Interviewer: A tryptophan on a strand, with leucines and charged residues nearby, marks this site on ribulose-phosphate 3-epimerase. The target sequence is: MYLIAPSILSADFARLGEEVTRVLASGADWIHFDVMDNHFVPNLTIGPAVAAALKPYLGRPQGGRALLDVHLMVQPVDALVEAFAAAGADLISFHPEASLHVDRTLQLIRTAGCKTGLAFNPATPLEVLEYVIDKVDLVLVMSVNPGFGGQSFLDAALLKLERARRLIDASGRDIRLEVDGGIKIGNIQRAAAAARPRPPPRARRTQGQPPRRAPRRPESRPLTVRTP

The binder is a nanobody, which starts as: EVQLLESGGGEVQPGGSLRLSCAASGFTFSDYKMSWYRQAPGKQREWVSTIIGVGATNYAESVKGRFTISRDNAKNTLYLQMSSLRAEDTAVYYCATEIEKDSWGYYDDEGIYWGQGTLVTVKP

Predicted complex (target, then binder):
Amino acid sequence: MYLIAPSILSADFARLGEEVTRVLASGADWIHFDVMDNHFVPNLTIGPAVAAALKPYLGRPQGGRALLDVHLMVQPVDALVEAFAAAGADLISFHPEASLHVDRTLQLIRTAGCKTGLAFNPATPLEVLEYVIDKVDLVLVMSVNPGFGGQSFLDAALLKLERARRLIDASGRDIRLEVDGGIKIGNIQRAAAAARPRPPPRARRTQGQPPRRAPRRPESRPLTVRTP
Amino acid sequence: EVQLLESGGGEVQPGGSLRLSCAASGFTFSDYKMSWYRQAPGKQREWVSTIIGVGATNYAESVKGRFTISRDNAKNTLYLQMSSLRAEDTAVYYCATEIEKDSWGYYDDEGIYWGQGTLVTVKP
């Protein structure tokens, strides 16, 4: 099982509030907010004013509100972090290639009151996680190159999802894994299987941290899927 | 235990000013975004303004230029300076913060902590 994060990128921007209300009524879990600057990627989308305007529409029919999942495809990154945090972002992810100081950008997001994410293009290796994983709350694996619509899912992304899952499990932290690009009914189960959590470490639980309370369905939502 | 306690509401003439305060306890105040919401009689609760721990702010369009959100992290206190008040600003004003629970699925009402509210009445 997986969480669903529809992107506003394909919405009718003139009716964006209605579009968000509709997808949440259909059972979406998060709202994915693709921010492009026509510099880091060859497309321009939306800014913090749109995120702030959407706050009234994030309510869910079953109560509560959807998580606002902001994906920064911009360079530079840091100035937009604070602006999106104040506009209502719950999660801010950015590409390591877009920041000269990835560790500092991660800390800035956390200090701004948001969950932290790192986004990895299809060819970008995961090794930057080695020294910052204790500051990362989410890993976003791109199965297509950002900013180019209509691309097919890359099977190499399945290998990267498996590697990211192993790194996350070895860290012992509650880190989310998200996949973006070309996800359809025909490949979503393969992506979910590649991202399946490992068994808990064999080390005995000792002092400090109690076992995380299992979800009602323990495997039900280990992966978040950004949908068009 | 997270506690938020608003004060400073009251009656005011149109064009007048009020300053609301919210005393916070039970969490590391400086690590969290703080918000003001309001609810007029018979209306849905609406977002007014947000301030993050390092001071960046955002406002609903209806209050921009008239309201100023601020915080004092040393005193664990959130403020809302309201000026040029209008009849449509009459509402119960709530201090709020969203403290993460162990959930990535959604932010439910149990993940949002609210104060009891303070009433602001702008006389006609």

Numbering runs sequentially along each chain, without an antibody scheme. What are your answers based on?

Designer: Every structure and outcome here is a computed view of the interface, not a measurement.

Interviewer: What does D109R do to complex formation?

Designer: Asp109, in the binder's CDR3, only grazes target Gly64. Complex formation is predicted to be disfavoured. The variant has no reliable pose, and so faint a contact does little to explain the loss.

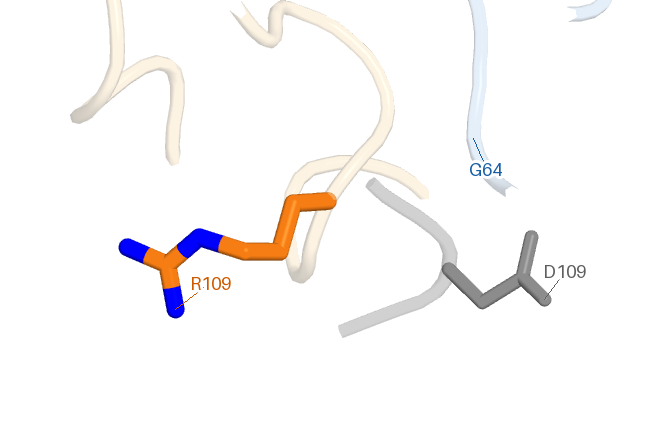
D109R overlaid on the earlier pose near target Gly64, with the old side chain gray, the new one orange and target residues blue. Throughout, dashed lines are the polar contacts of just the one model drawn; the text goes by what most predictions agree on, which may be fewer bonds.

Interviewer: Should N58L go into affinity maturation?

Designer: Asn58 in CDR2 rests against target Ala86 and Ala87. No, the mutation is predicted to undermine binding. Leucine's placement is uncertain, but it may fit poorly against this helix.

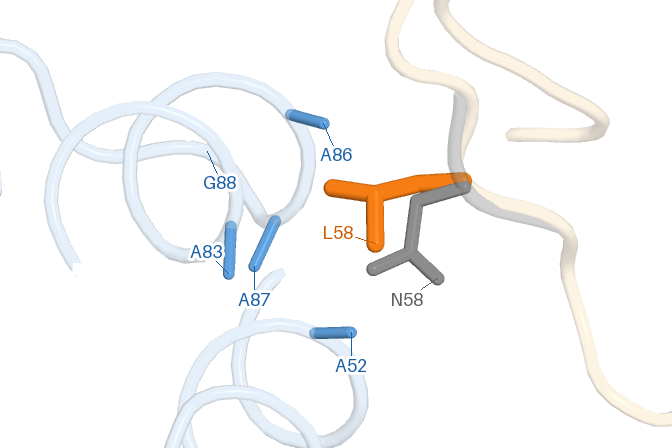
N58L overlaid on the earlier pose near target Ala86 and Ala87.

Interviewer: Before I order E98Y, does it hurt binding?

Designer: Glu98 in CDR3 forms a salt bridge with target Arg65, close to the like charge of target Asp90. Yes, predicted binding suffers. No dependable pose emerges, but losing the bridge probably costs more than easing the repulsion gains.

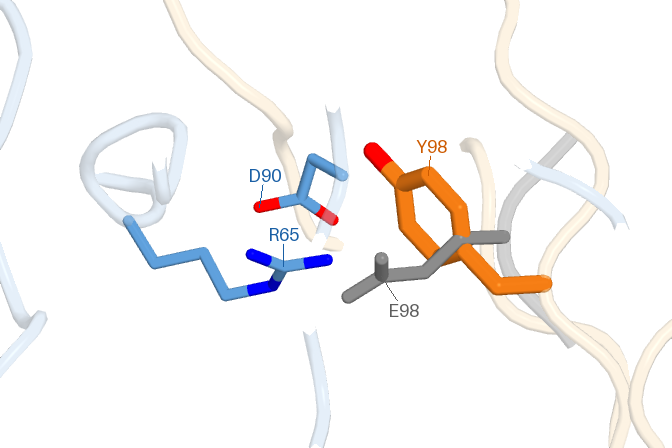
E98Y with target Arg65 and Asp90.

Interviewer: How does K33S affect complex formation?

Designer: Lys33 in CDR1 hydrogen-bonds to the target backbone at Ala85 and Ala89 and lies against Ala85 and Gly113. The complex is predicted to be disfavoured. The new contacts are unresolved, though serine is probably too short to reach those backbone oxygens.

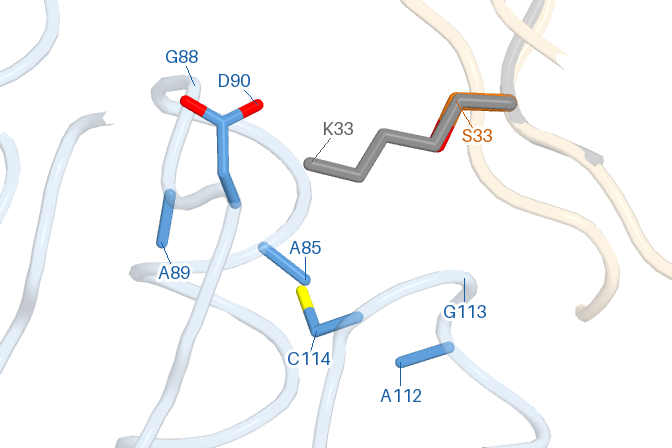
K33S overlaid on the earlier pose near target Ala85, Ala89 and Gly113.

Interviewer: Does N58V belong in the maturation round?

Designer: It replaces the asparagine beside target Ala86 and Ala87. No, modelled binding weakens. The pose is uncertain, but valine branches close to the backbone and may crowd those alanines.

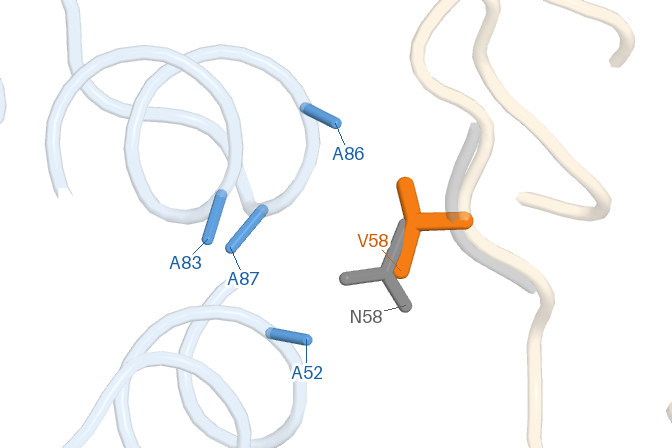
N58V overlaid on the earlier pose near target Ala86 and Ala87.

Interviewer: Would D109I harm binding?

Designer: It removes the aspartate that brushes target Gly64. Yes, binding is expected to suffer, and no clear pose forms. Since arginine also loses here, aspartate may support the loop in a way the contacts don't reveal.

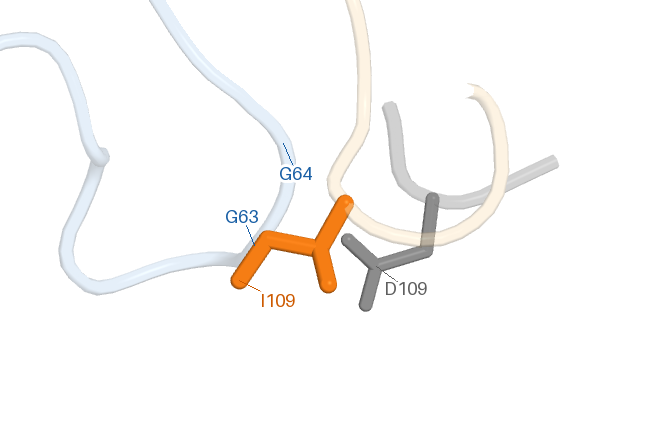
D109I with target Gly63 and Gly64.

Interviewer: What do you predict for the complex with I52M?

Designer: Ile52 in CDR2 nestles among target Glu82, Ala85, Ala86 and Ala112. Complex formation is predicted to be disfavoured. Methionine cannot be placed with confidence; though hydrophobic, it may be too long or flexible to reproduce isoleucine's fit.

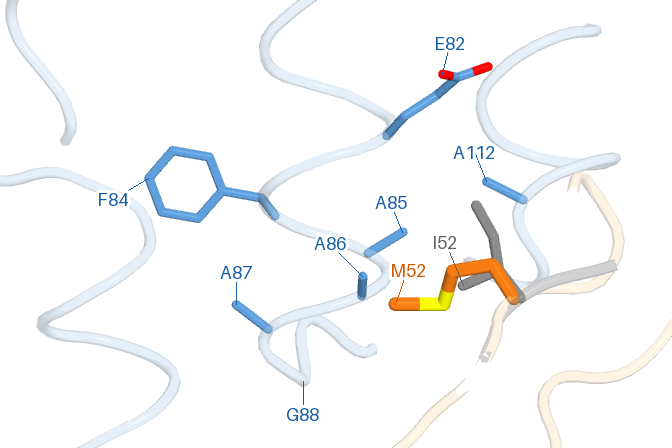
I52M overlaid on the earlier pose near target Glu82, Ala85, Ala86 and Ala112.

Interviewer: Should I include W104E in maturation?

Designer: Trp104 in CDR3 contacts target Trp30, Leu67, Leu91, Lys115, Asp137, Leu138 and Arg176, and its backbone hydrogen-bonds to Trp30. No, the mutation undermines predicted binding. There is no trustworthy pose, but a charged glutamate is probably a poor substitute for a broad ring among leucines.

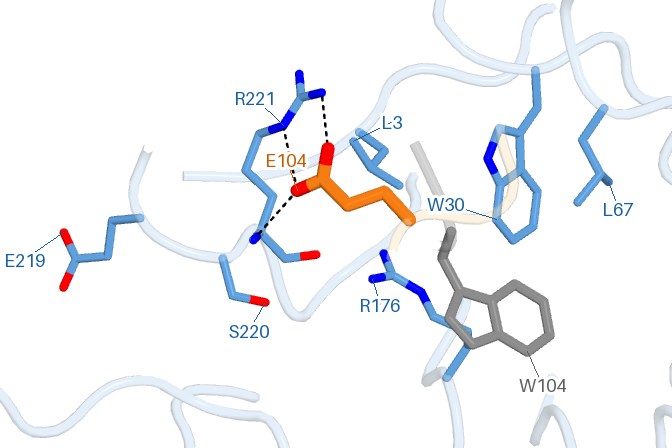
W104E with target Trp30, Leu67 and Arg176.

Interviewer: If I order K33D, does binding suffer?

Designer: This replaces the lysine bonded to the backbone of target Ala85 and Ala89. Yes, binding is predicted to suffer. The geometry is unsettled, but aspartate, like serine, lacks the reach and positive charge that those backbone oxygens seem to favour.

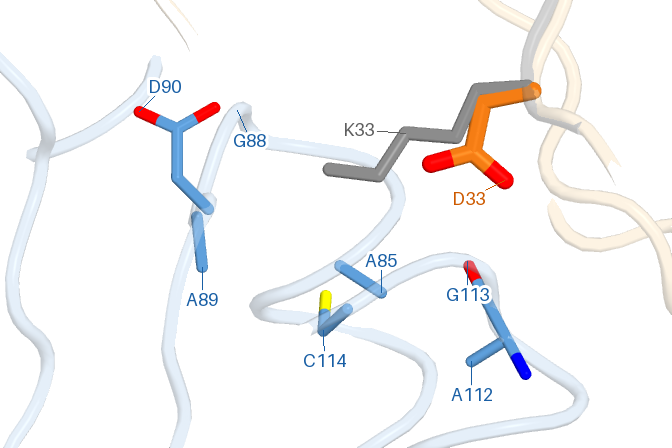
K33D overlaid on the earlier pose near target Ala85, Ala89 and Asp90.

Interviewer: How does complex formation respond to N58I?

Designer: The starting asparagine sits against target Ala86 and Ala87. The complex is predicted to be disfavoured, with no convincing pose. Leucine, valine and isoleucine all lose, which suggests that branched hydrophobic bulk fits badly here.

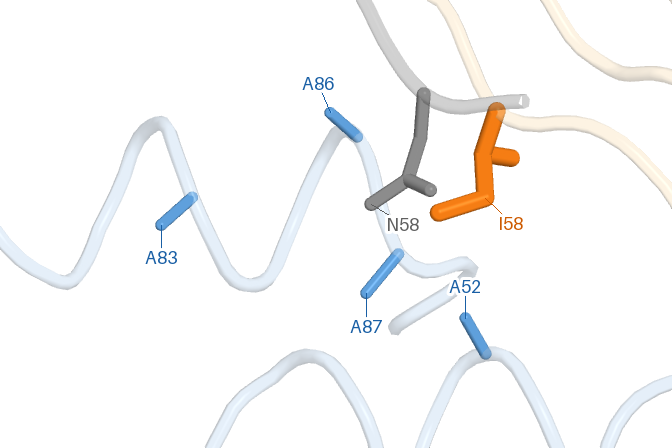
N58I with target Ala86 and Ala87.

Interviewer: Is T57L one for the maturation round?

Designer: Thr57 in CDR2 makes only glancing contact with target Ala86. No, it is expected to weaken binding. The variant's pose is unreliable, and the contacts offer no clear reason. The starting sequence remains the best design so far.

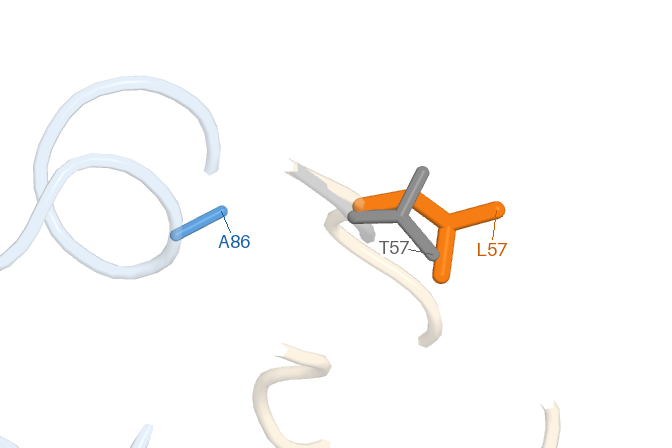
T57L overlaid on the earlier pose near target Ala86.

Interviewer: Before G105D goes on the order sheet, does it hurt binding?

Designer: Gly105 in CDR3 skims target Leu3, Asp29, Trp30, Arg60 and Arg221. No, it actually helps predicted binding. Aspartate lightly touches target Arg60, Arg217 and Arg221, so general charge attraction may contribute, although no salt bridge appears. This variant becomes the best design so far.

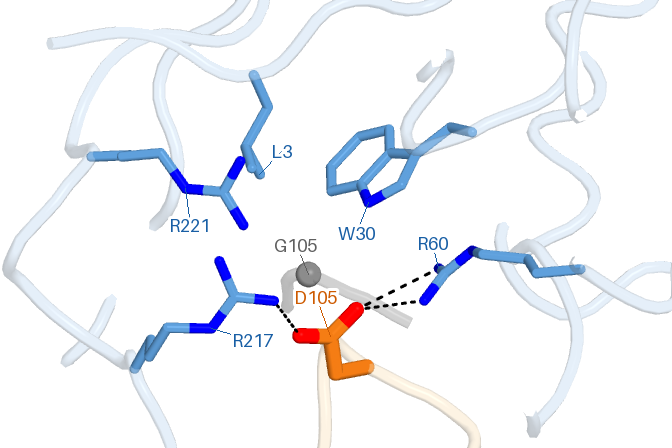
G105D with target Arg60, Arg217 and Arg221.

Interviewer: With G105D kept, what does N58A do to complex formation?

Designer: Asn58 still lies against target Ala86 and Ala87. Complex formation is predicted to be strongly favoured. Alanine keeps both contacts, and binder Tyr107 gains a hydrogen bond to target Asp29. A small side chain may let the nanobody settle better, though the larger replacements lack G105D and so are not an exact comparison. N58A is carried forward.

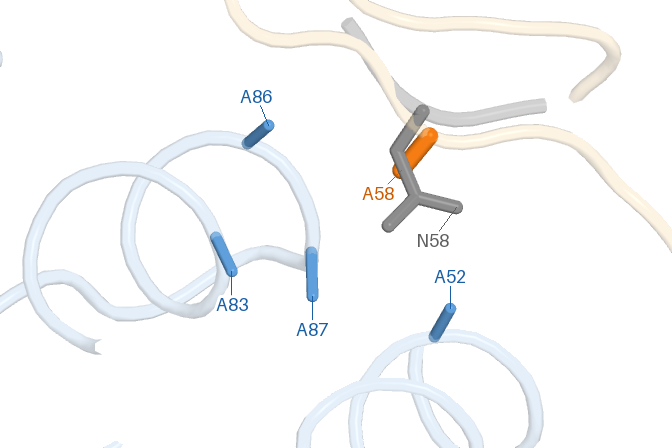
N58A with target Ala86 and Ala87.

Interviewer: Should E100R join those two in maturation?

Designer: Glu100 in CDR3 has no lasting contact with the target. Yes, the mutation is predicted to boost binding over the best design so far. Arginine lies near the like charge of target Arg65, so its own contacts don't explain the gain. Binder Asp109 now rests on target Gly63, which may reflect a helpful loop adjustment.

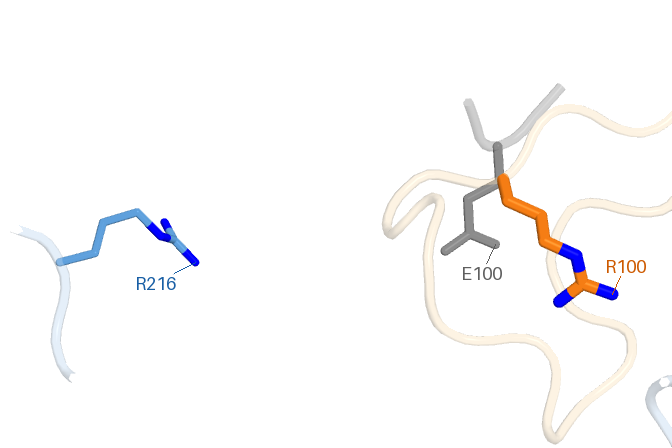
E100R with target Arg216.

Interviewer: Which design comes out best overall?

Designer: The one combining N58A, E100R and G105D, which is predicted to be far better than the start and has a confidently modelled interface: EVQLLESGGGEVQPGGSLRLSCAASGFTFSDYKMSWYRQAPGKQREWVSTIIGVGATAYAESVKGRFTISRDNAKNTLYLQMSSLRAEDTAVYYCATEIRKDSWDYYDDEGIYWGQGTLVTVKP

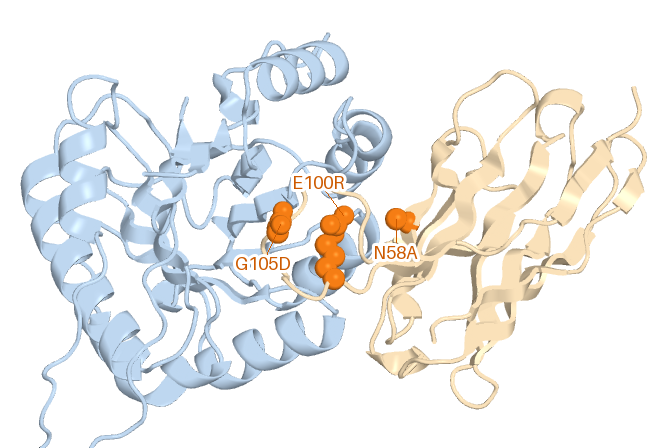
The whole final complex, with the target pale blue, the binder pale orange and the side chains that differ from the start as orange spheres.

Interviewer: What does this target want from a binder?

Designer: The predictions favour a large aromatic at binder position 104, against target Trp30 and the nearby leucines. They also favour a long, positive hydrogen-bond donor at 33 for the target backbone, a snug isoleucine at 52, and an acid at 98 to pair with target Arg65. Position 58 does best with a small alanine facing target Ala86.

In CDR3, they favour aspartate at 105, near the target's arginines, and arginine at 100, for less clear reasons. Binder Asp109 is worth keeping, and in the final model it hydrogen-bonds to the backbone of target Gly64. Binder Tyr106 and Tyr107 also line the interface, though no variant tests them.

The predictions argue against branched hydrophobic residues at 58, leucine at 57, methionine at 52, short side chains at 33, and giving up either the charge at 98 or the ring at 104.